# Mutating a minibinder against a SnoaL-like protein

The target was a SnoaL-like domain-containing protein from Alphaproteobacteria, possibly a single domain of it: MPYTGPFEDRLAIRELLETYADAVTRCDAEAWGATWAEDAQWSLPDYPELGTTKGRPAIVAMWVEAMKSYPGIMFEAWPGSIEIDGDTAVMRSYTSEVYDQDGTTMRDRGLYEDTCVKIDGKWLFKSRSFRNIHRQHAPKGC

The starting design was a minibinder of 80 residues: SNLKNMNSKERKELFFRLLRIAYEMRDNGGAHLGAPERGAVIQKLKEKKREVRRAMKEDPVFRRAIRERAKEFSRIVDQL

The binder's first helix lay against a target loop bearing Tyr47, then continued along Glu49 and Leu50. Its second helix met a largely hydrophobic surface that included the target's Trp42, Leu44, Met62, Met67, Tyr70, Tyr112 and Phe130, with acidic Glu97 close by.

Every structure and binding outcome here came from computation, with nothing measured in the laboratory. Each design added one binder mutation to the incumbent, the best design up to that point, and was compared with it.

## 1. L14H

The binder's Leu14, in the first helix, rested against the target's Glu49. With histidine there, predicted affinity was essentially unchanged, and the starting design remained the incumbent. His14 touched the same glutamate, suggesting that this contact did not require a hydrophobic side chain.

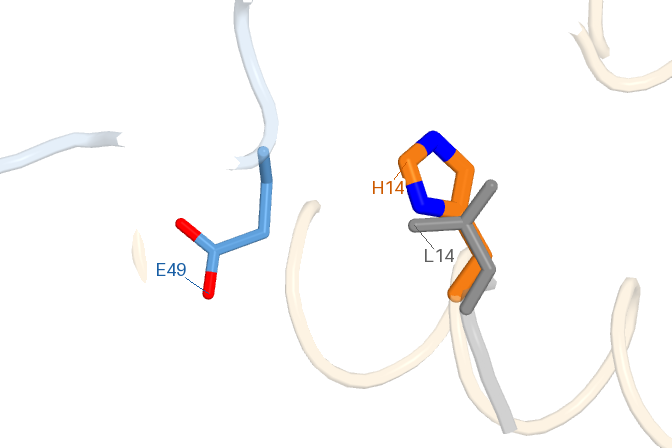
L14H beside the target's Glu49, with the old side chain in gray, the new one in orange and the target in blue. In every panel, a dashed line is a polar contact in that particular model; a bond that most other predictions lack is treated as absent in the text.

## 2. R17A

Arg17, a turn further along the binder's first helix, formed a salt bridge with the target's Glu49. The alanine design was predicted to bind about as well and was not kept. Ala17 still touched Glu49, while the binder's Arg20 took up a salt bridge to it. A neighboring positive charge may have covered for the missing one.

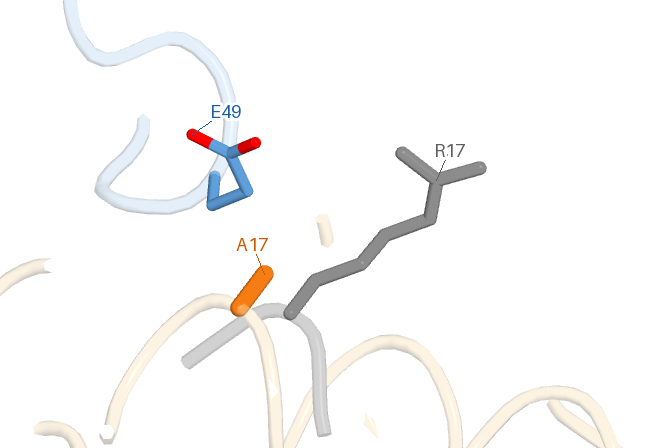
R17A with the target's Glu49.

## 3. G34E

Gly34, in the binder loop before the second helix, only grazed the target's Glu97 and Asp108. Glutamate here decreased predicted affinity, so the incumbent stayed. Glu34 hydrogen-bonded to the target's Thr95 and Gly110 backbone and pressed against Glu97, Asp108 and Phe130. Placing a negative charge among acidic residues probably cost more than the hydrogen bonds returned, and losing glycine's flexibility may have added strain.

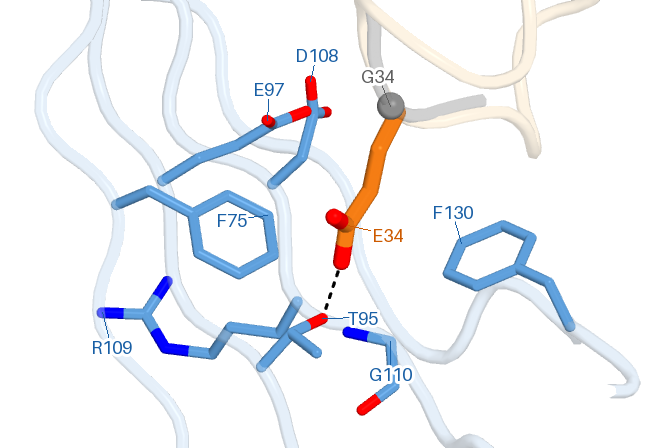
G34E among the target's Thr95, Glu97, Asp108, Gly110 and Phe130.

## 4. K44F

The binder's Lys44, in the second helix, lay along the target's Leu50 and Thr53 and hydrogen-bonded to the backbone of Thr52. The phenylalanine design was predicted to bind worse and was dropped. Its ring sat against Glu49 and Leu50, while the binder's Leu14 lost touch with Glu49, and its Leu45 and Lys48 with Leu50. The rigid ring may have disturbed how both helices met this loop.

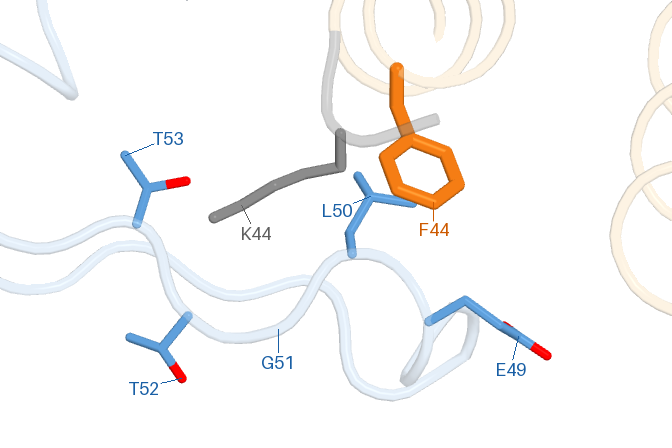
K44F beside the target loop from Glu49 to Thr53.

## 5. A35R

Ala35, at the start of the binder's second helix, touched the target's Tyr70 and made a backbone hydrogen bond to Glu97. Arginine left predicted affinity about level and was not adopted. It kept those contacts, reached Ile73 and Tyr99, and hydrogen-bonded to Ser69 and the Ala66 backbone. However, the binder's Arg38 lost its hydrogen bond to Tyr70. More contacts need not mean a net gain, perhaps because immobilizing a long, charged side chain has its own cost.

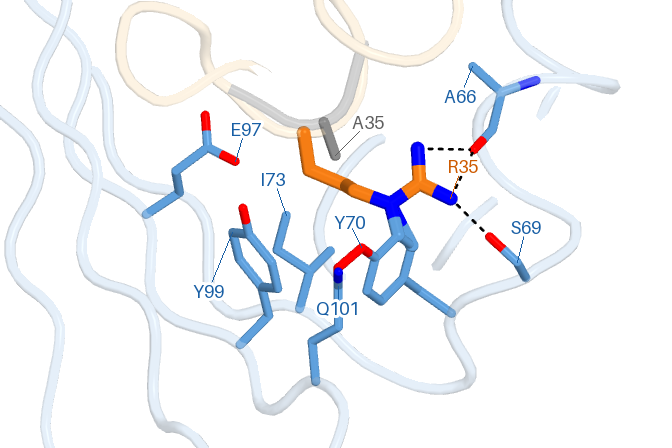
A35R with the target's Ala66, Ser69, Tyr70, Ile73, Glu97 and Tyr99.

## 6. R67K

Arg67, in the binder's third helix, had no lasting contact with the target. Swapping it for lysine made no real difference to predicted affinity, and the incumbent stood. Lys67 also stayed clear of the target and preserved the charge, so little at the interface had reason to change.

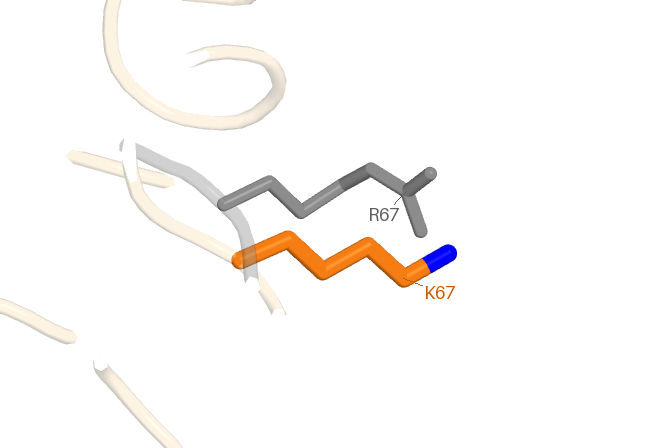
R67K, with no target residue near enough to be drawn.

## 7. R69Q

The binder's Arg69 also sat in the third helix, away from the interface. The glutamine design was predicted to bind much like the incumbent and was set aside. Gln69 did not engage the target either. The hydrogen bond from the binder's Lys44 to the target's Thr52 disappeared, a hint that this bond was easily lost and contributed little.

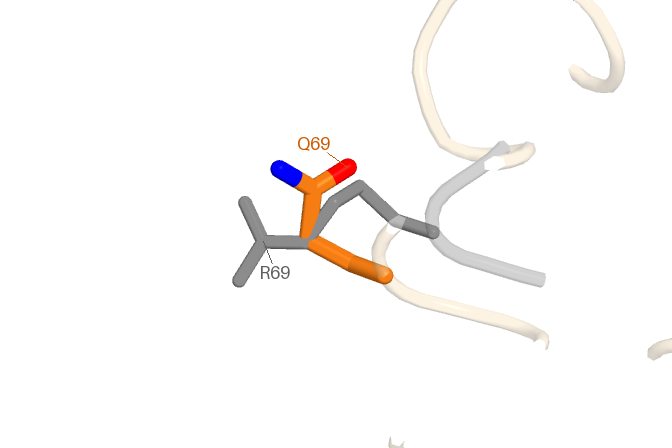
R69Q, with no target residue within drawing range.

## 8. A35Y

This mutation put tyrosine in place of the binder's Ala35, which lay against the target's Tyr70 and bonded through its backbone to Glu97. Predicted affinity decreased, and alanine stayed. Tyr35 kept the Glu97 bond, contacted Tyr70, Ile73 and Tyr99, and hydrogen-bonded to the Tyr70 backbone. The binder's Arg38 lost its bond to Tyr70, but that had also happened with A35R at no net cost. A stiff ring probably fitted this space less easily than a flexible chain.

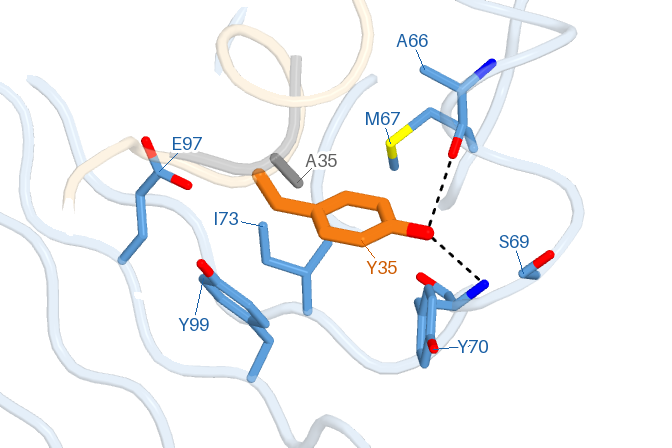
A35Y with the target's Tyr70, Ile73, Glu97 and Tyr99.

## 9. K44I

Isoleucine replaced the binder's Lys44, which had contacted the target's Leu50, Thr52 and Thr53. Predicted affinity held roughly steady, leaving the incumbent in place. Ile44 nestled against Leu50 and Met62 and could not make lysine's side-chain hydrogen bond. That bond therefore seemed dispensable, and the result with phenylalanine more likely reflected the ring's size and shape.

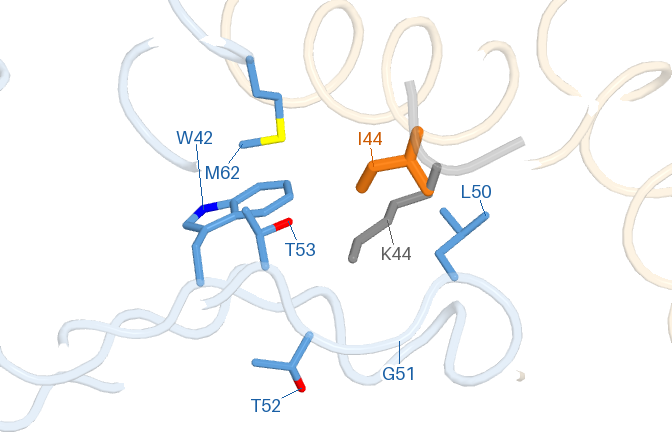
K44I near the target's Leu50, Thr52, Thr53 and Met62.

## 10. Q43F

Gln43, in the binder's second helix, leaned on the target's Met62 and Glu65. With phenylalanine, the design was predicted to bind neither better nor worse, and it was not retained. The ring met the same residues. This partly polar patch apparently offered little reward for extra hydrophobic surface.

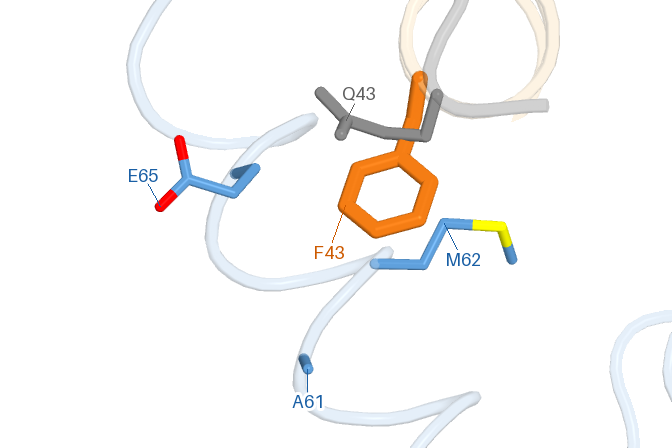
Q43F beside the target's Ala61, Met62 and Glu65.

## 11. K44Y

Here tyrosine took the place of the binder's Lys44, alongside the target's Leu50, Thr52 and Thr53. Predicted affinity decreased sharply, and the mutation was discarded. The binder could not be placed reliably on the target, so no contacts could explain the result. It did agree with K44F in suggesting that aromatic rings suited this position poorly.

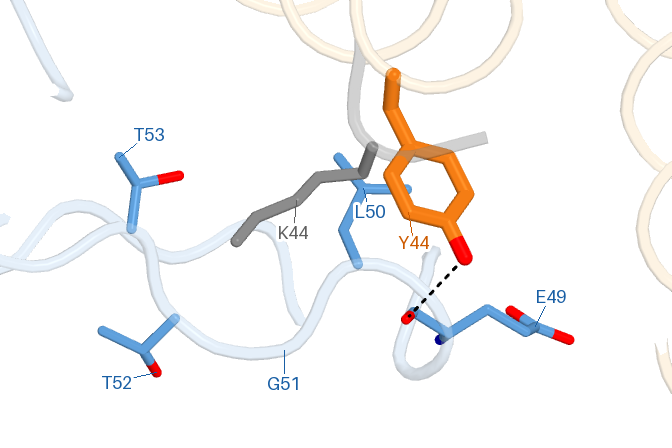
K44Y with the target's residues from Glu49 to Thr53.

## 12. L18A

Leu18, in the binder's first helix, only brushed the target's Glu49 and Leu50. The alanine design was predicted to bind worse and went no further. Ala18 made no persistent target contact. The binder's Arg17 lost its salt bridge to Glu49, and its Leu45 and Lys48 came away from Leu50. Leucine may have been holding these neighbors in position, a supporting role that its direct contacts would not reveal.

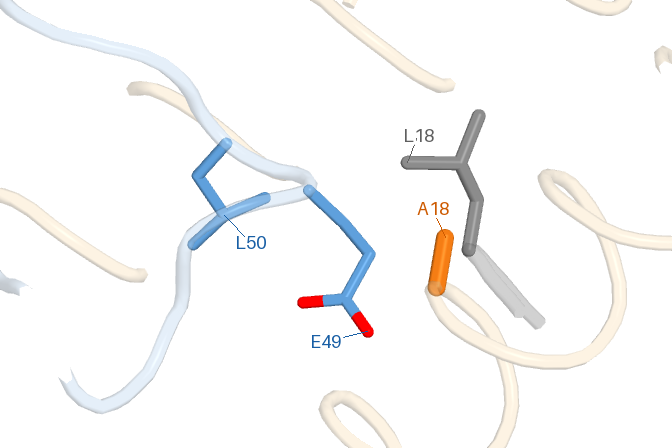
L18A near the target's Glu49 and Leu50.

## 13. A35M

Methionine was substituted for the binder's Ala35, next to the target's Tyr70 and Glu97. There was no clear shift in predicted affinity, so the incumbent was kept. Met35 lay against Met67, Tyr70 and Tyr99 and preserved the backbone bond to Glu97. As with arginine, a flexible side chain seemed to be accommodated without adding much.

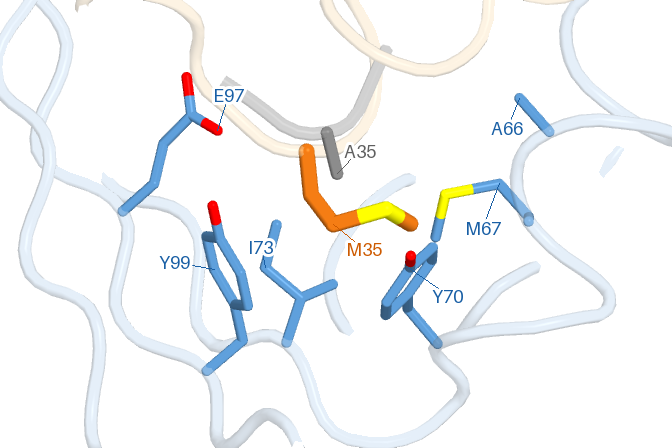
A35M with the target's Met67, Tyr70, Glu97 and Tyr99.

## 14. P36Q

Pro36, near the start of the binder's second helix, sat against the target's Trp42 and Met67. Glutamine increased predicted affinity, and this design became the incumbent. Gln36 reached Val24 and Trp63, still touched Trp42, and hydrogen-bonded to Trp63. The binder's Lys44 also gained a hydrogen bond to Thr53. Glutamine probably filled space that proline could not reach while finding a polar partner in a mostly hydrophobic pocket.

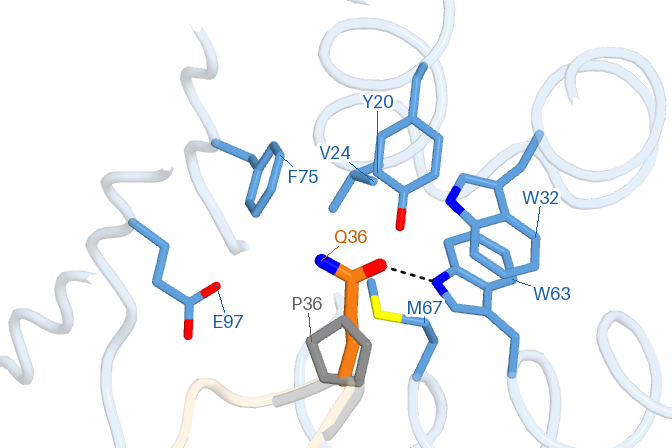
P36Q among the target's Tyr20, Val24, Trp32, Trp63 and Met67.

## 15. L14H

The binder's Leu14, still against the target's Glu49, was changed to histidine again, now alongside P36Q. The design was predicted to bind about as well as the incumbent, and leucine stayed. His14 maintained the Glu49 contact. Elsewhere, the binder's Arg38 gained a hydrogen bond to Tyr99 but came near the target's like-charged Arg135. Position 14 appeared tolerant in both backgrounds.

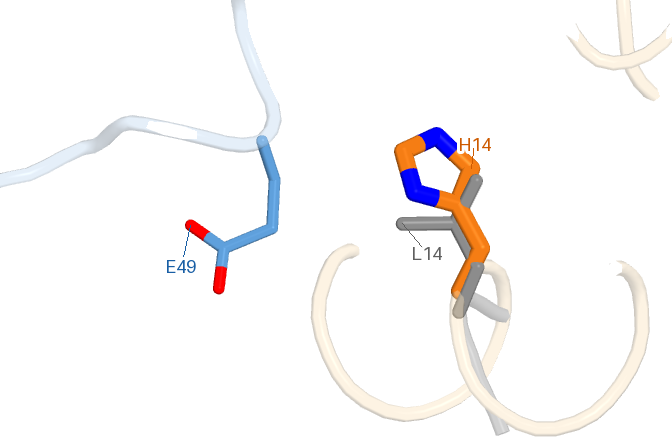
L14H in the P36Q background, beside the target's Glu49.

## 16. A40V

Ala40, a turn beyond Gln36 in the binder's second helix, touched the target's Trp42 and Met62. The valine design was predicted to bind better and took over as the incumbent. Val40 kept both contacts and added the target's Leu44, so its extra methyl groups probably filled a small hydrophobic gap. The binder's Arg20 also formed a salt bridge with Glu49, although that had appeared in earlier designs without a net gain.

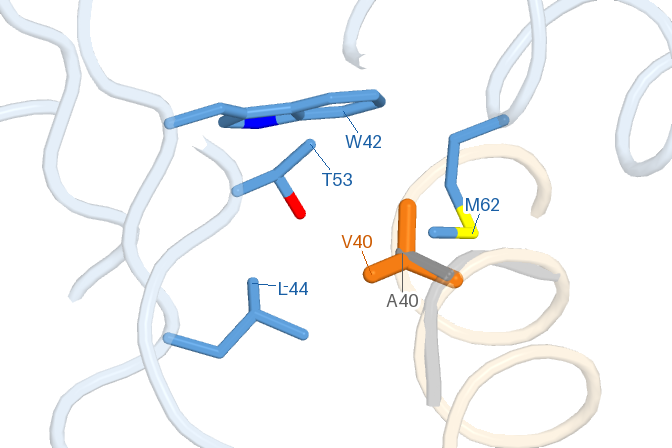
A40V with the target's Trp42, Leu44, Thr53 and Met62.

## What this target wants from a binder

The best design carried P36Q and A40V: SNLKNMNSKERKELFFRLLRIAYEMRDNGGAHLGAQERGVVIQKLKEKKREVRRAMKEDPVFRRAIRERAKEFSRIVDQL

It was predicted to bind far better than the starting design, and its interface was modelled with confidence.

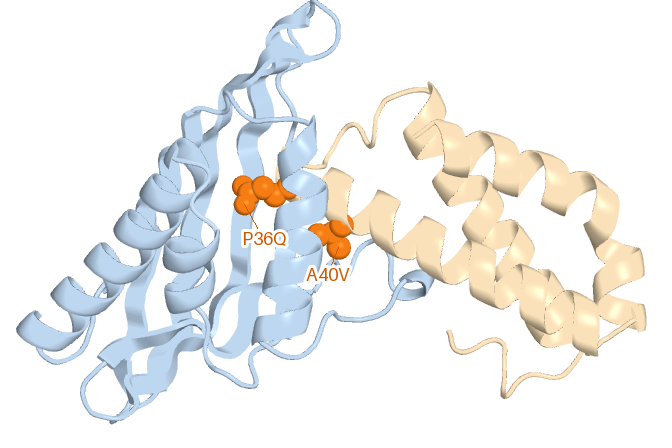
The final complex, with the target in pale blue, the binder in pale orange and the side chains that differ from the start as orange spheres.

The predictions favored a close fit along the binder's second helix. Position 36 did best with glutamine, which reached the target's Val24, Trp63 and Met67 in the final model and hydrogen-bonded to Trp63. Position 40 favored valine, a compact hydrophobic residue, against Trp42, Leu44 and Met62. Around them, the binder's Glu37 hydrogen-bonded to Tyr112, and its Arg38 to Tyr70 and Tyr99, while its Ile21, Leu33 and Val41 gathered around the target's Tyr47. These surrounding positions were never mutated, so their preferences remained untested.

In the first helix, the predictions favored keeping leucine at position 18 and were consistent with a role for arginine, at 17 or 20, near the target's Glu49. Binder positions 14, 43, 67 and 69 tolerated the substitutions tried. Alanine sufficed at 35, and lysine or isoleucine at 44. The predictions argued against replacing Gly34 with an acidic residue beside the target's Glu97 and Asp108, against tyrosine at 35, and against aromatic rings at 44, even where such changes brought new contacts.